# Side-chain replacements in a minibinder for a phage tail terminator protein

The target is a phage tail terminator protein from Microbacterium.

Target sequence: MNDDQLTDRLCELLGLVPTFVWETDPDAVIPPGSVEIFYGAIPPEADRAIGVRVYGISSDNENTVRGRRAQLRTRGRRGSKNDADQIASTARTFLTGIVRRNGISSITDPSFSLLGDDGNGRQERTDNFTVILDNLEAFS

Starting binder sequence: DVLDWPALARDEDDALAAAGLVYVLYVPGRVSGEDVYRVFERLLERGFDLSERMPPAWRVYEEERARR

This is the structural model for those sequences.
């Protein structure tokens, strides 16, 4: 599984969370209050959002074949101190609670960094994970 | 409501969404283990067994089931 494919599968998986929306149709209307899921960067106009990136191979030598590093960048609603934290906690709890889905065996080793206010009253943070691929997905 | 989602499940993705919802609410204490129990019972009634897909949520379900 290539990094772009894994990024897509993580976006699809996150889209299962109620109120999280992974929508690829540019004409689709996003329900108010949704958390939008983006491949890569969060657009400036999106408030509640998660951007998904695959950025490396796991540093664990025993998992270099199956292991990948992924990052969620989370942005909260304007004026809220804790919305980004709540979104990220929901995403972390969901992703780490599922096994053997979408070619992914497990998601482990969560860590995070607080990025602070984006200059527009929206808090941001990054949450990083080790993604362990199913054996067949690691070699294809 | 968390109990509505498992009644509407059409496939495994719907089932994961329902189980995922109740679990992400359970961990911070917004819903109880009874809610986890009821969601997983409803999913099993509809033919969705997530015991191997959601181990930590399934453990909560098992603990509640043992009290019955």
């Amino acid at each position: 599984m290539n990094d772009d494919q894994l990024t897509d599968r993580l976006c699809e998986l996150l889209g299962l969370v109620p109120t999280f929306v992974w929508e690829t149709d540019p004409d689709a209307v996003i329900p108010p209050g949704s958390v939008e899921i983006f491949y890569g960067a969060i657009p400036p106009e999106a408030d509640r959002a998660i951007g998904v990136r695959v950025y490396g191979i796991s540093s664990d030598n025993e998992n270099t074949v199956r292991g990948r590093r992924a990052q969620l960048r989370t942005r909260g609603r304007r004026g809220s101190k804790n919305d980004a934290d709540q979104i990220a906690s929901t995403a972390r709890t969901f992703l780490t609670g599922i096994v053997r889905r979408n070619g992914i065996s497990s998601i482990t080793d969560p860590s995070f960094s607080l990025l602070g206010d984006d200059g527009n009253g929206r808090q941001e943070r990054t949450d990083n994970f080790t993604v362990i691929l199913d054996n067949l997905e690691a070699f294809s | 409501d968390v109990l509505d989602w498992p009644a509407l499940a059409r496939d495994e993705d719907d089932a994961l969404a329902a189980a995922g919802l109740v679990y992400v609410l359970y961990v911070p204490g917004r819903v109880s283990g009874e809610d986890v129990y009821r969601v997983f019972e409803r999913l099993l009634e509809r033919g969705f067994d997530l015991s191997e897909r959601m181990p930590p949520a399934w453990r909560v379900y098992e603990e509640e089931r043992a009290r019955r």

All structures and binding effects described here are computed, not measured.

## Alanine 17 to glycine

Ala17, in the binder's second helix, grazes target Leu16 and Pro18. With glycine there, predicted binding is stronger. Gly17 makes the same faint contacts, so they do not explain the gain. This variant becomes the working design.

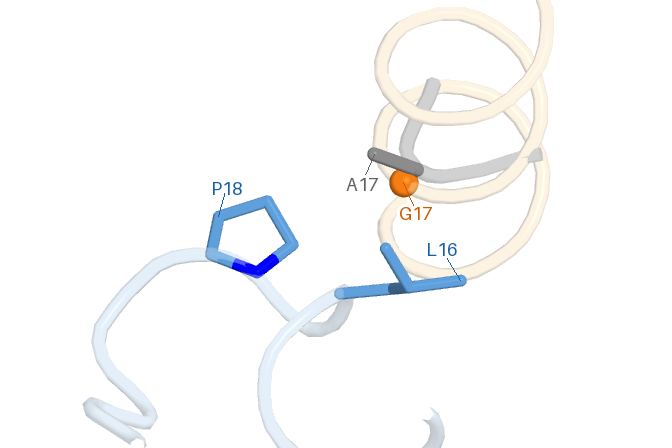
Alanine 17 (gray) to glycine (orange), beside target Leu16 and Pro18 (blue). Here and below, any dashes link polar atoms that lie close in one sampled model; the text goes by what most predictions agree on, which may be fewer bonds.

## Leucine 16 to phenylalanine

The binder's own Leu16, also in the second helix, rests against target Leu16 and Arg101. The phenylalanine variant ranks lower. Its ring keeps Arg101 but trades target Leu16 for Ile98, and may fit less well than flexible leucine.

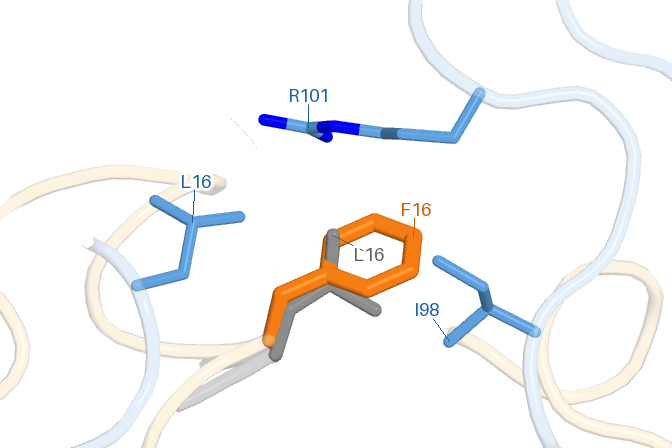
Leucine 16 to phenylalanine, with target Leu16, Ile98 and Arg101.

## Leucine 16 to alanine, leucine 21 to phenylalanine

Binder Leu16 meets target Leu16 and Arg101, while Leu21, further along the helix, covers target Pro18. Computed binding goes down sharply, and no reliable complex emerges. Alanine may leave a gap, or phenylalanine may crowd the proline.

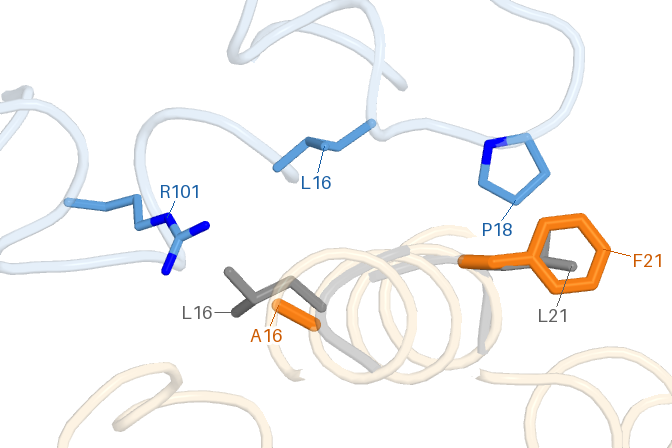
Leucine 16 to alanine and leucine 21 to phenylalanine, overlaid on the earlier pose, with target Leu16, Pro18 and Arg101.

## Methionine 54 to valine

Met54, in a binder loop, only brushes target Gly97 and Ile98. The valine variant is a much poorer predicted binder, with no dependable placement. Valine is short and branches next to the backbone, so it may fail to reach Ile98 or may distort the loop.

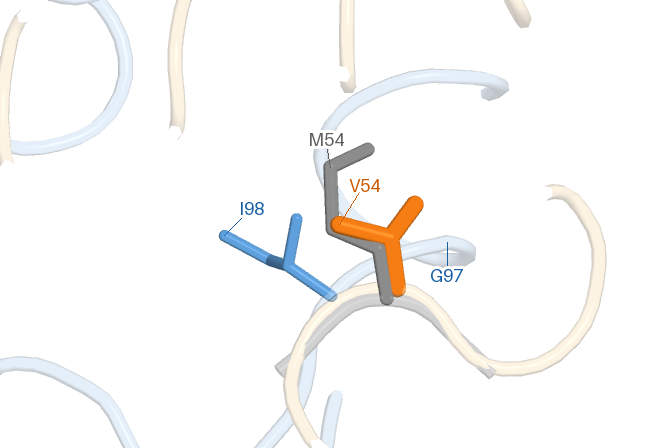
Methionine 54 to valine, with target Gly97 and Ile98.

## Glutamate 12 to glutamine, aspartate 13 to glutamate

Both acids in the binder's second helix form salt bridges with target Arg101, and Asp13 also touches target Leu16. Predicted binding is far weaker, and the pose is uncertain. Removing one charge and moving the other outward plausibly upsets the pairing with arginine.

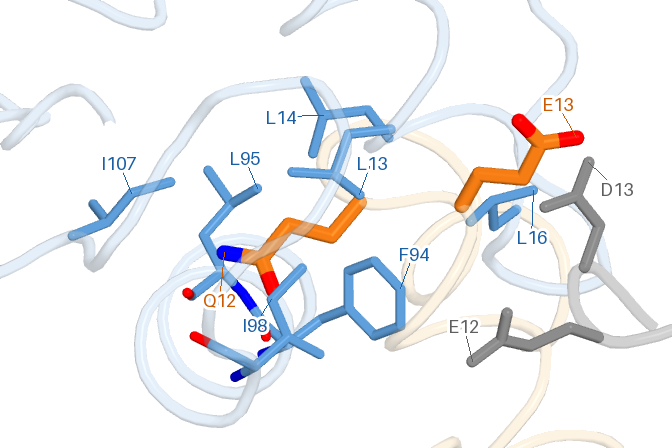
Glutamate 12 to glutamine and aspartate 13 to glutamate, overlaid on the earlier pose, with target residues including Leu16, Phe94 and Ile98.

## Glutamate 12 to leucine, arginine 53 to lysine

Binder Glu12 pairs with target Arg101. In the binder's loop, Arg53 makes a backbone hydrogen bond with target Val99 and holds its positive charge near Arg101. This variant ranks far lower and has no trustworthy pose. Leucine cannot form the salt bridge and lysine keeps the positive charge, so the lost acid is a likely, though unisolated, cause.

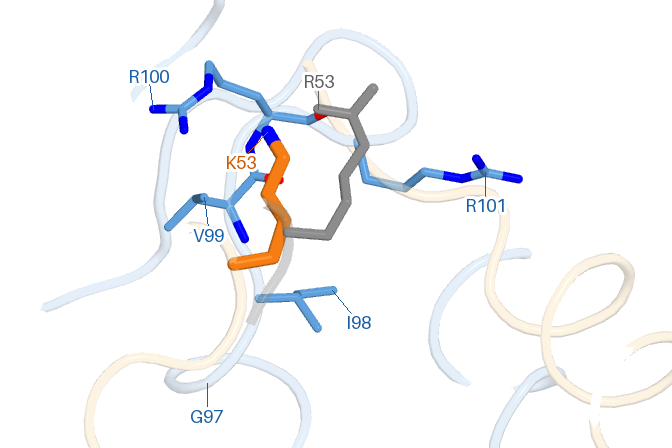
Arginine 53 to lysine, overlaid on the earlier pose, with target Val99, Arg100 and Arg101.

## Leucine 21 to methionine, arginine 53 to threonine

Binder Leu21 lies on target Pro18, and Arg53 bonds to the Val99 backbone close to positively charged Arg101. Computed binding goes up substantially. Met21 keeps Pro18, Thr53 keeps the backbone bond, and binder Leu16 gains target Ile98. Relief of charge repulsion is a plausible reason, although methionine may contribute too. Both replacements enter the working design.

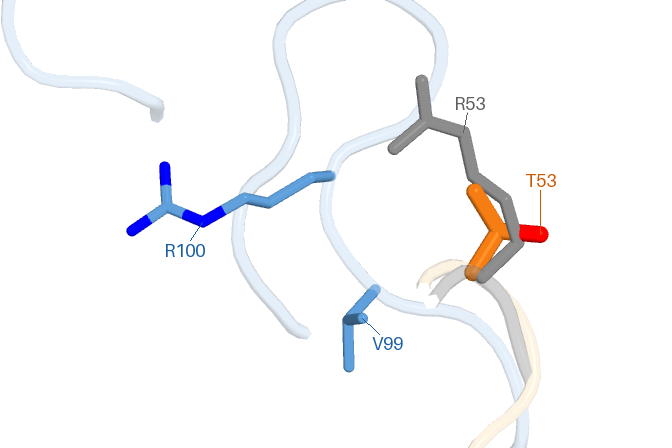
Arginine 53 to threonine, with target Val99 and Arg100.

## Valine 24 to threonine, proline 56 to leucine

Val24, in the binder's second helix, nestles against target Thr90, Thr93 and Phe94. Pro56, in its fourth helix, sits on target Gly97. The variant is expected to be a much weaker binder. Thr24 keeps the same neighbors, while Leu56 leaves Gly97 and only skims Thr96. A hydroxyl beside Phe94 could be costly, as could losing proline's rigid fit.

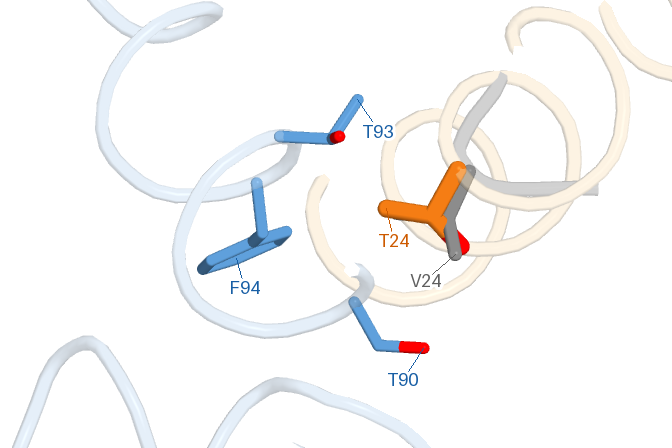
Valine 24 to threonine, with target Thr90, Thr93 and Phe94.

## Leucine 8 to glutamine, methionine 54 to leucine

Leu8, in the binder's first helix, has no lasting contact with the target, and Met54 lightly touches target Gly97 and Ile98. The result is a better predicted binder. Gln8 also stays clear, but Leu54 settles against Ile98 and binder Met21 gains target Thr90. Closer hydrophobic packing in the loop may be responsible, though an indirect effect of glutamine is possible. The working design takes both replacements.

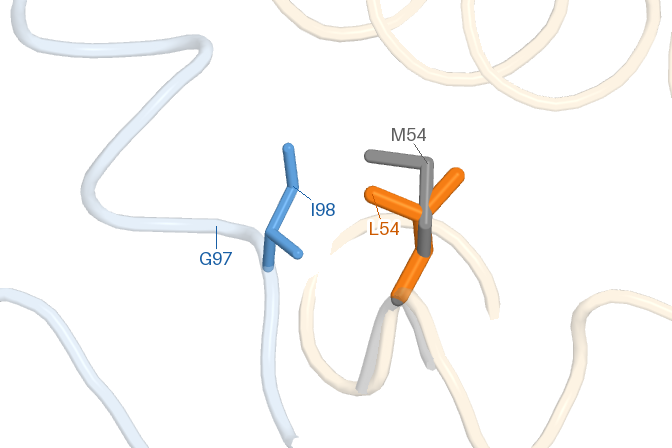
Methionine 54 to leucine, with target Gly97 and Ile98.

## Leucine 16 to phenylalanine, methionine 21 to isoleucine

Binder Leu16 now contacts target Leu16, Ile98 and Arg101, and Met21 spans target Pro18 and Thr90. Predicted binding is much weaker. Phe16 adds Phe94 to its neighbors, while the shorter Ile21 loses Thr90. Phenylalanine was already unfavorable alone, and reduced reach at position 21 may compound the cost.

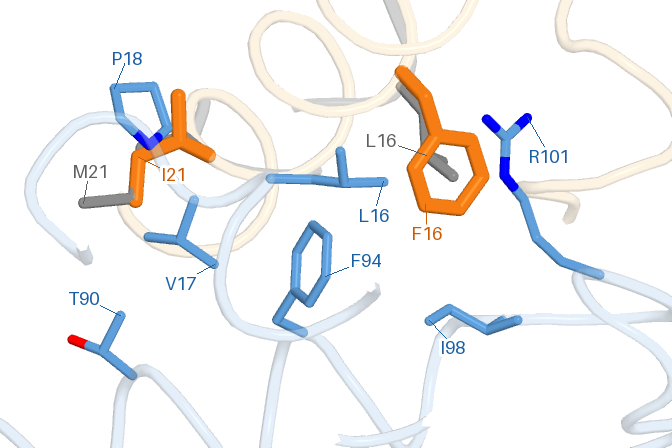
Leucine 16 to phenylalanine and methionine 21 to isoleucine, with target residues including Pro18, Thr90, Phe94 and Ile98.

## Glycine 20 to phenylalanine, threonine 53 to leucine

Gly20, in the binder's second helix, just reaches target Phe94, and Thr53 bonds to the backbone of target Val99. Computed binding goes down steeply, leaving no credible pose. There may be no room for a ring where glycine faces the target helix, but Leu53 could also disturb the loop.

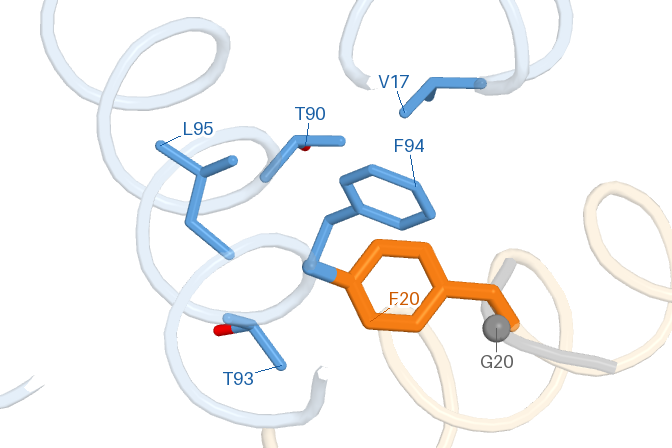
Glycine 20 to phenylalanine, with target Val17, Thr90, Thr93, Phe94 and Leu95.

## Aspartate 13 to serine, leucine 54 to methionine

Binder Asp13 touches target Leu16 and pairs with Arg101, while Leu54 leans on target Ile98. Together the replacements rank far lower. Ser13 offers Arg101 only a hydrogen bond, Met54 contacts Gly97 and Ile98, and binder Met21 loses Thr90. Giving up the salt bridge probably hurts, and the return to methionine may too.

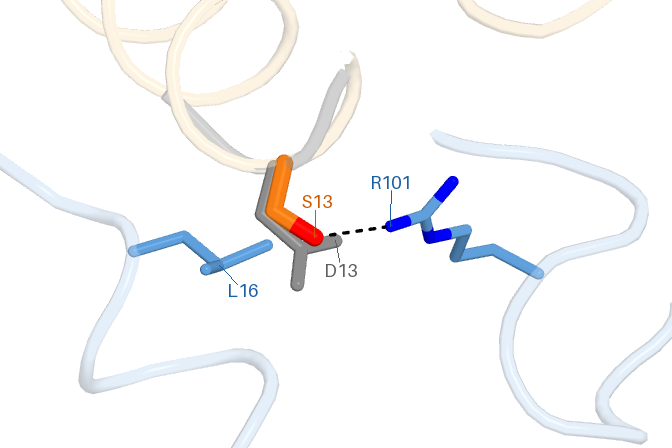
Aspartate 13 to serine, with target Leu16 and Arg101.

## Valine 27 to tyrosine, proline 55 to tryptophan

Val27, in the binder's second helix, meets target Thr93, and Pro55, in the fourth, meets target Val99. This is a far poorer predicted binder. Tyr27 makes only glancing contact with Thr93, and Trp55 leaves Val99 to graze Gly97. The large rings seem unable to reproduce the close fit of the compact residues.

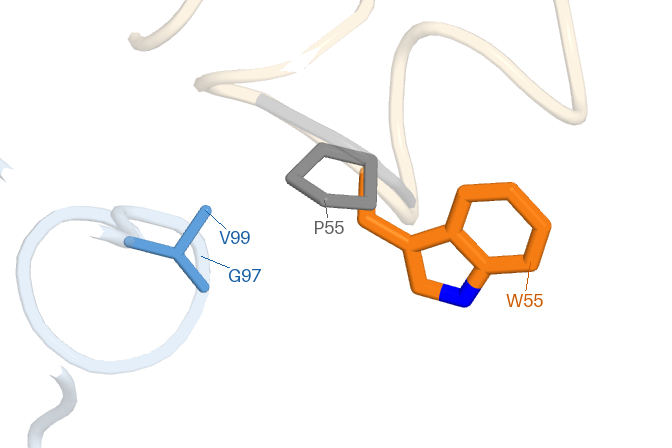
Proline 55 to tryptophan, with target Gly97 and Val99.

## Leucine 16 to methionine

Binder Leu16 sits among target Leu16, Ile98 and Arg101. With methionine, computed binding goes down. The contacts are unchanged and offer no explanation, though leucine's branched shape may fill the space better.

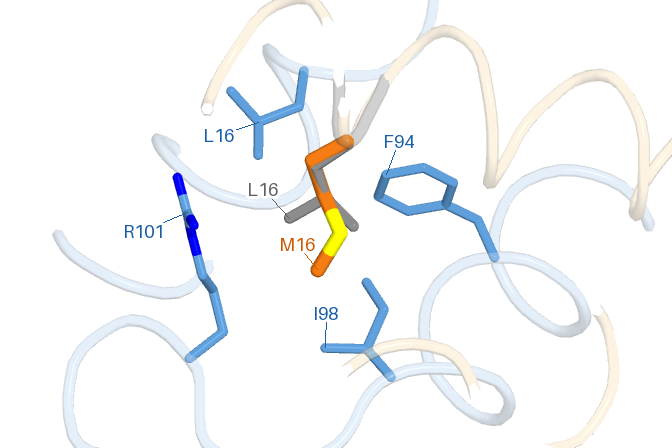
Leucine 16 to methionine, with target Leu16, Phe94, Ile98 and Arg101.

## Tryptophan 5 to phenylalanine

Trp5, in the binder's first helix, lies against target Pro18. The variant is expected to be a considerably weaker binder. Phe5 still meets Pro18, while binder Met21 loses Thr90 and Leu54 gains Gly97. Tryptophan's broader ring may cover the proline better and help hold the binder in position.

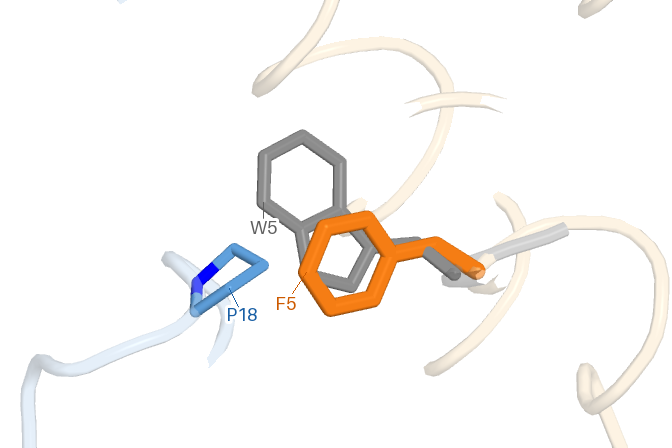
Tryptophan 5 to phenylalanine, with target Pro18.

## Glutamate 52 to lysine, leucine 54 to glycine

In the binder's loop, Glu52 brushes target Val99 and Leu54 rests on target Ile98. Predicted binding is far weaker, with no well-defined complex. Glycine removes the hydrophobic side chain, and lysine adds positive charge near a target loop bearing Arg100 and Arg101. Either could account for the loss.

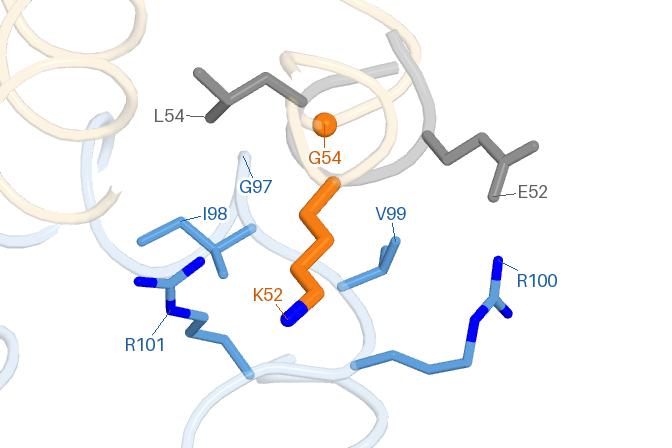
Glutamate 52 to lysine and leucine 54 to glycine, overlaid on the earlier pose, with target Gly97 through Arg101.

## Leucine 16 to histidine, leucine 54 to aspartate

Both binder leucines touch target Ile98, and the one at position 16 also meets target Leu16 and Arg101. The variant ranks much lower and cannot be placed reliably. Polar side chains are probably costly to bury against Ile98, which offers them no side-chain hydrogen bonds.

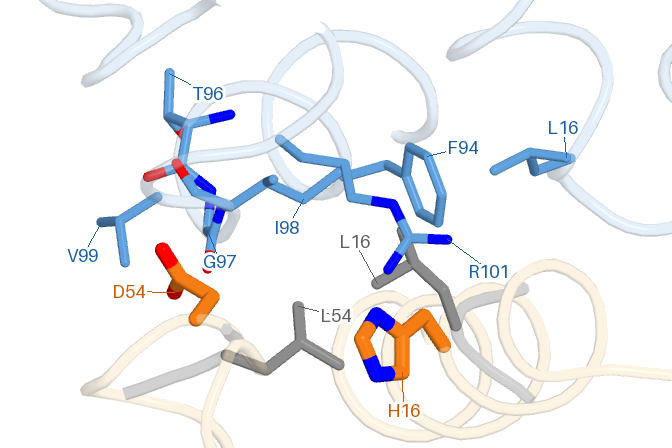
Leucine 16 to histidine and leucine 54 to aspartate, overlaid on the earlier pose, with target residues including Leu16, Ile98 and Arg101.

## Valine 24 to isoleucine

Binder Val24 fits against target Thr90, Thr93 and Phe94. Isoleucine makes a poorer predicted binder. It keeps these contacts and adds Val17, while binder Leu16 gains Phe94 and Leu54 gains Gly97. However, binder Met21 loses Thr90 and Val27 loses Thr93, suggesting that the extra carbon nudges the helix out of place.

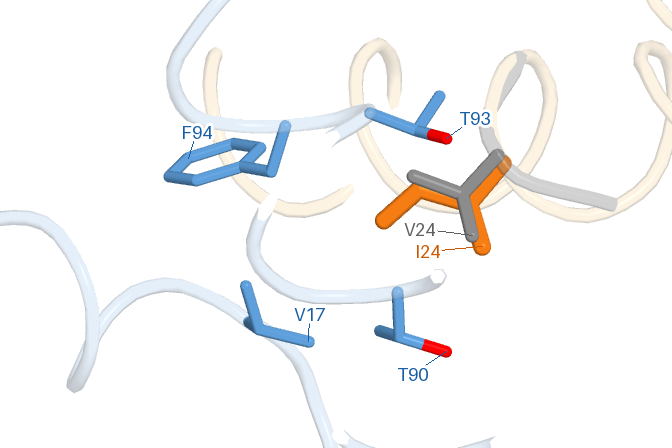
Valine 24 to isoleucine, with target Val17, Thr90, Thr93 and Phe94.

## What the predictions favor

The best design carries alanine 17 to glycine, leucine 21 to methionine, arginine 53 to threonine, leucine 8 to glutamine and methionine 54 to leucine. It ranks far higher than the start, and its interface is modelled with confidence.

Final binder sequence: DVLDWPAQARDEDDALGAAGMVYVLYVPGRVSGEDVYRVFERLLERGFDLSETLPPAWRVYEEERARR

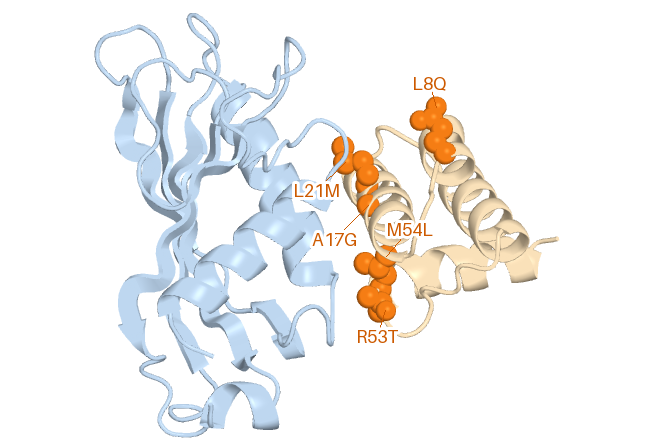
The final complex, with the target in pale blue, the binder in pale orange and side chains that differ from the start as orange spheres.

Against this target, the predictions favor closely sized hydrophobic side chains. Binder Trp5 and Met21 cover target Pro18, and leucines 16 and 54 meet target Ile98. Binder Tyr23, Val24 and Val27 line the target helix around Thr93, while prolines 55 and 56 fit against target Val99 and Gly97. Glycine is preferred to alanine at binder position 17, and position 20 probably needs to stay small.

Around target Arg101, the predictions favor acidic Glu12 and Asp13 on the binder, plus an uncharged Thr53 that keeps the backbone bond to target Val99. Much of this evidence comes from paired replacements, so individual roles remain uncertain. The changes to avoid appear to be removing those acids, placing positive charge near the target's arginines, putting polar groups against Ile98, shrinking Trp5, and enlarging side chains that already fit, even when they gain contacts.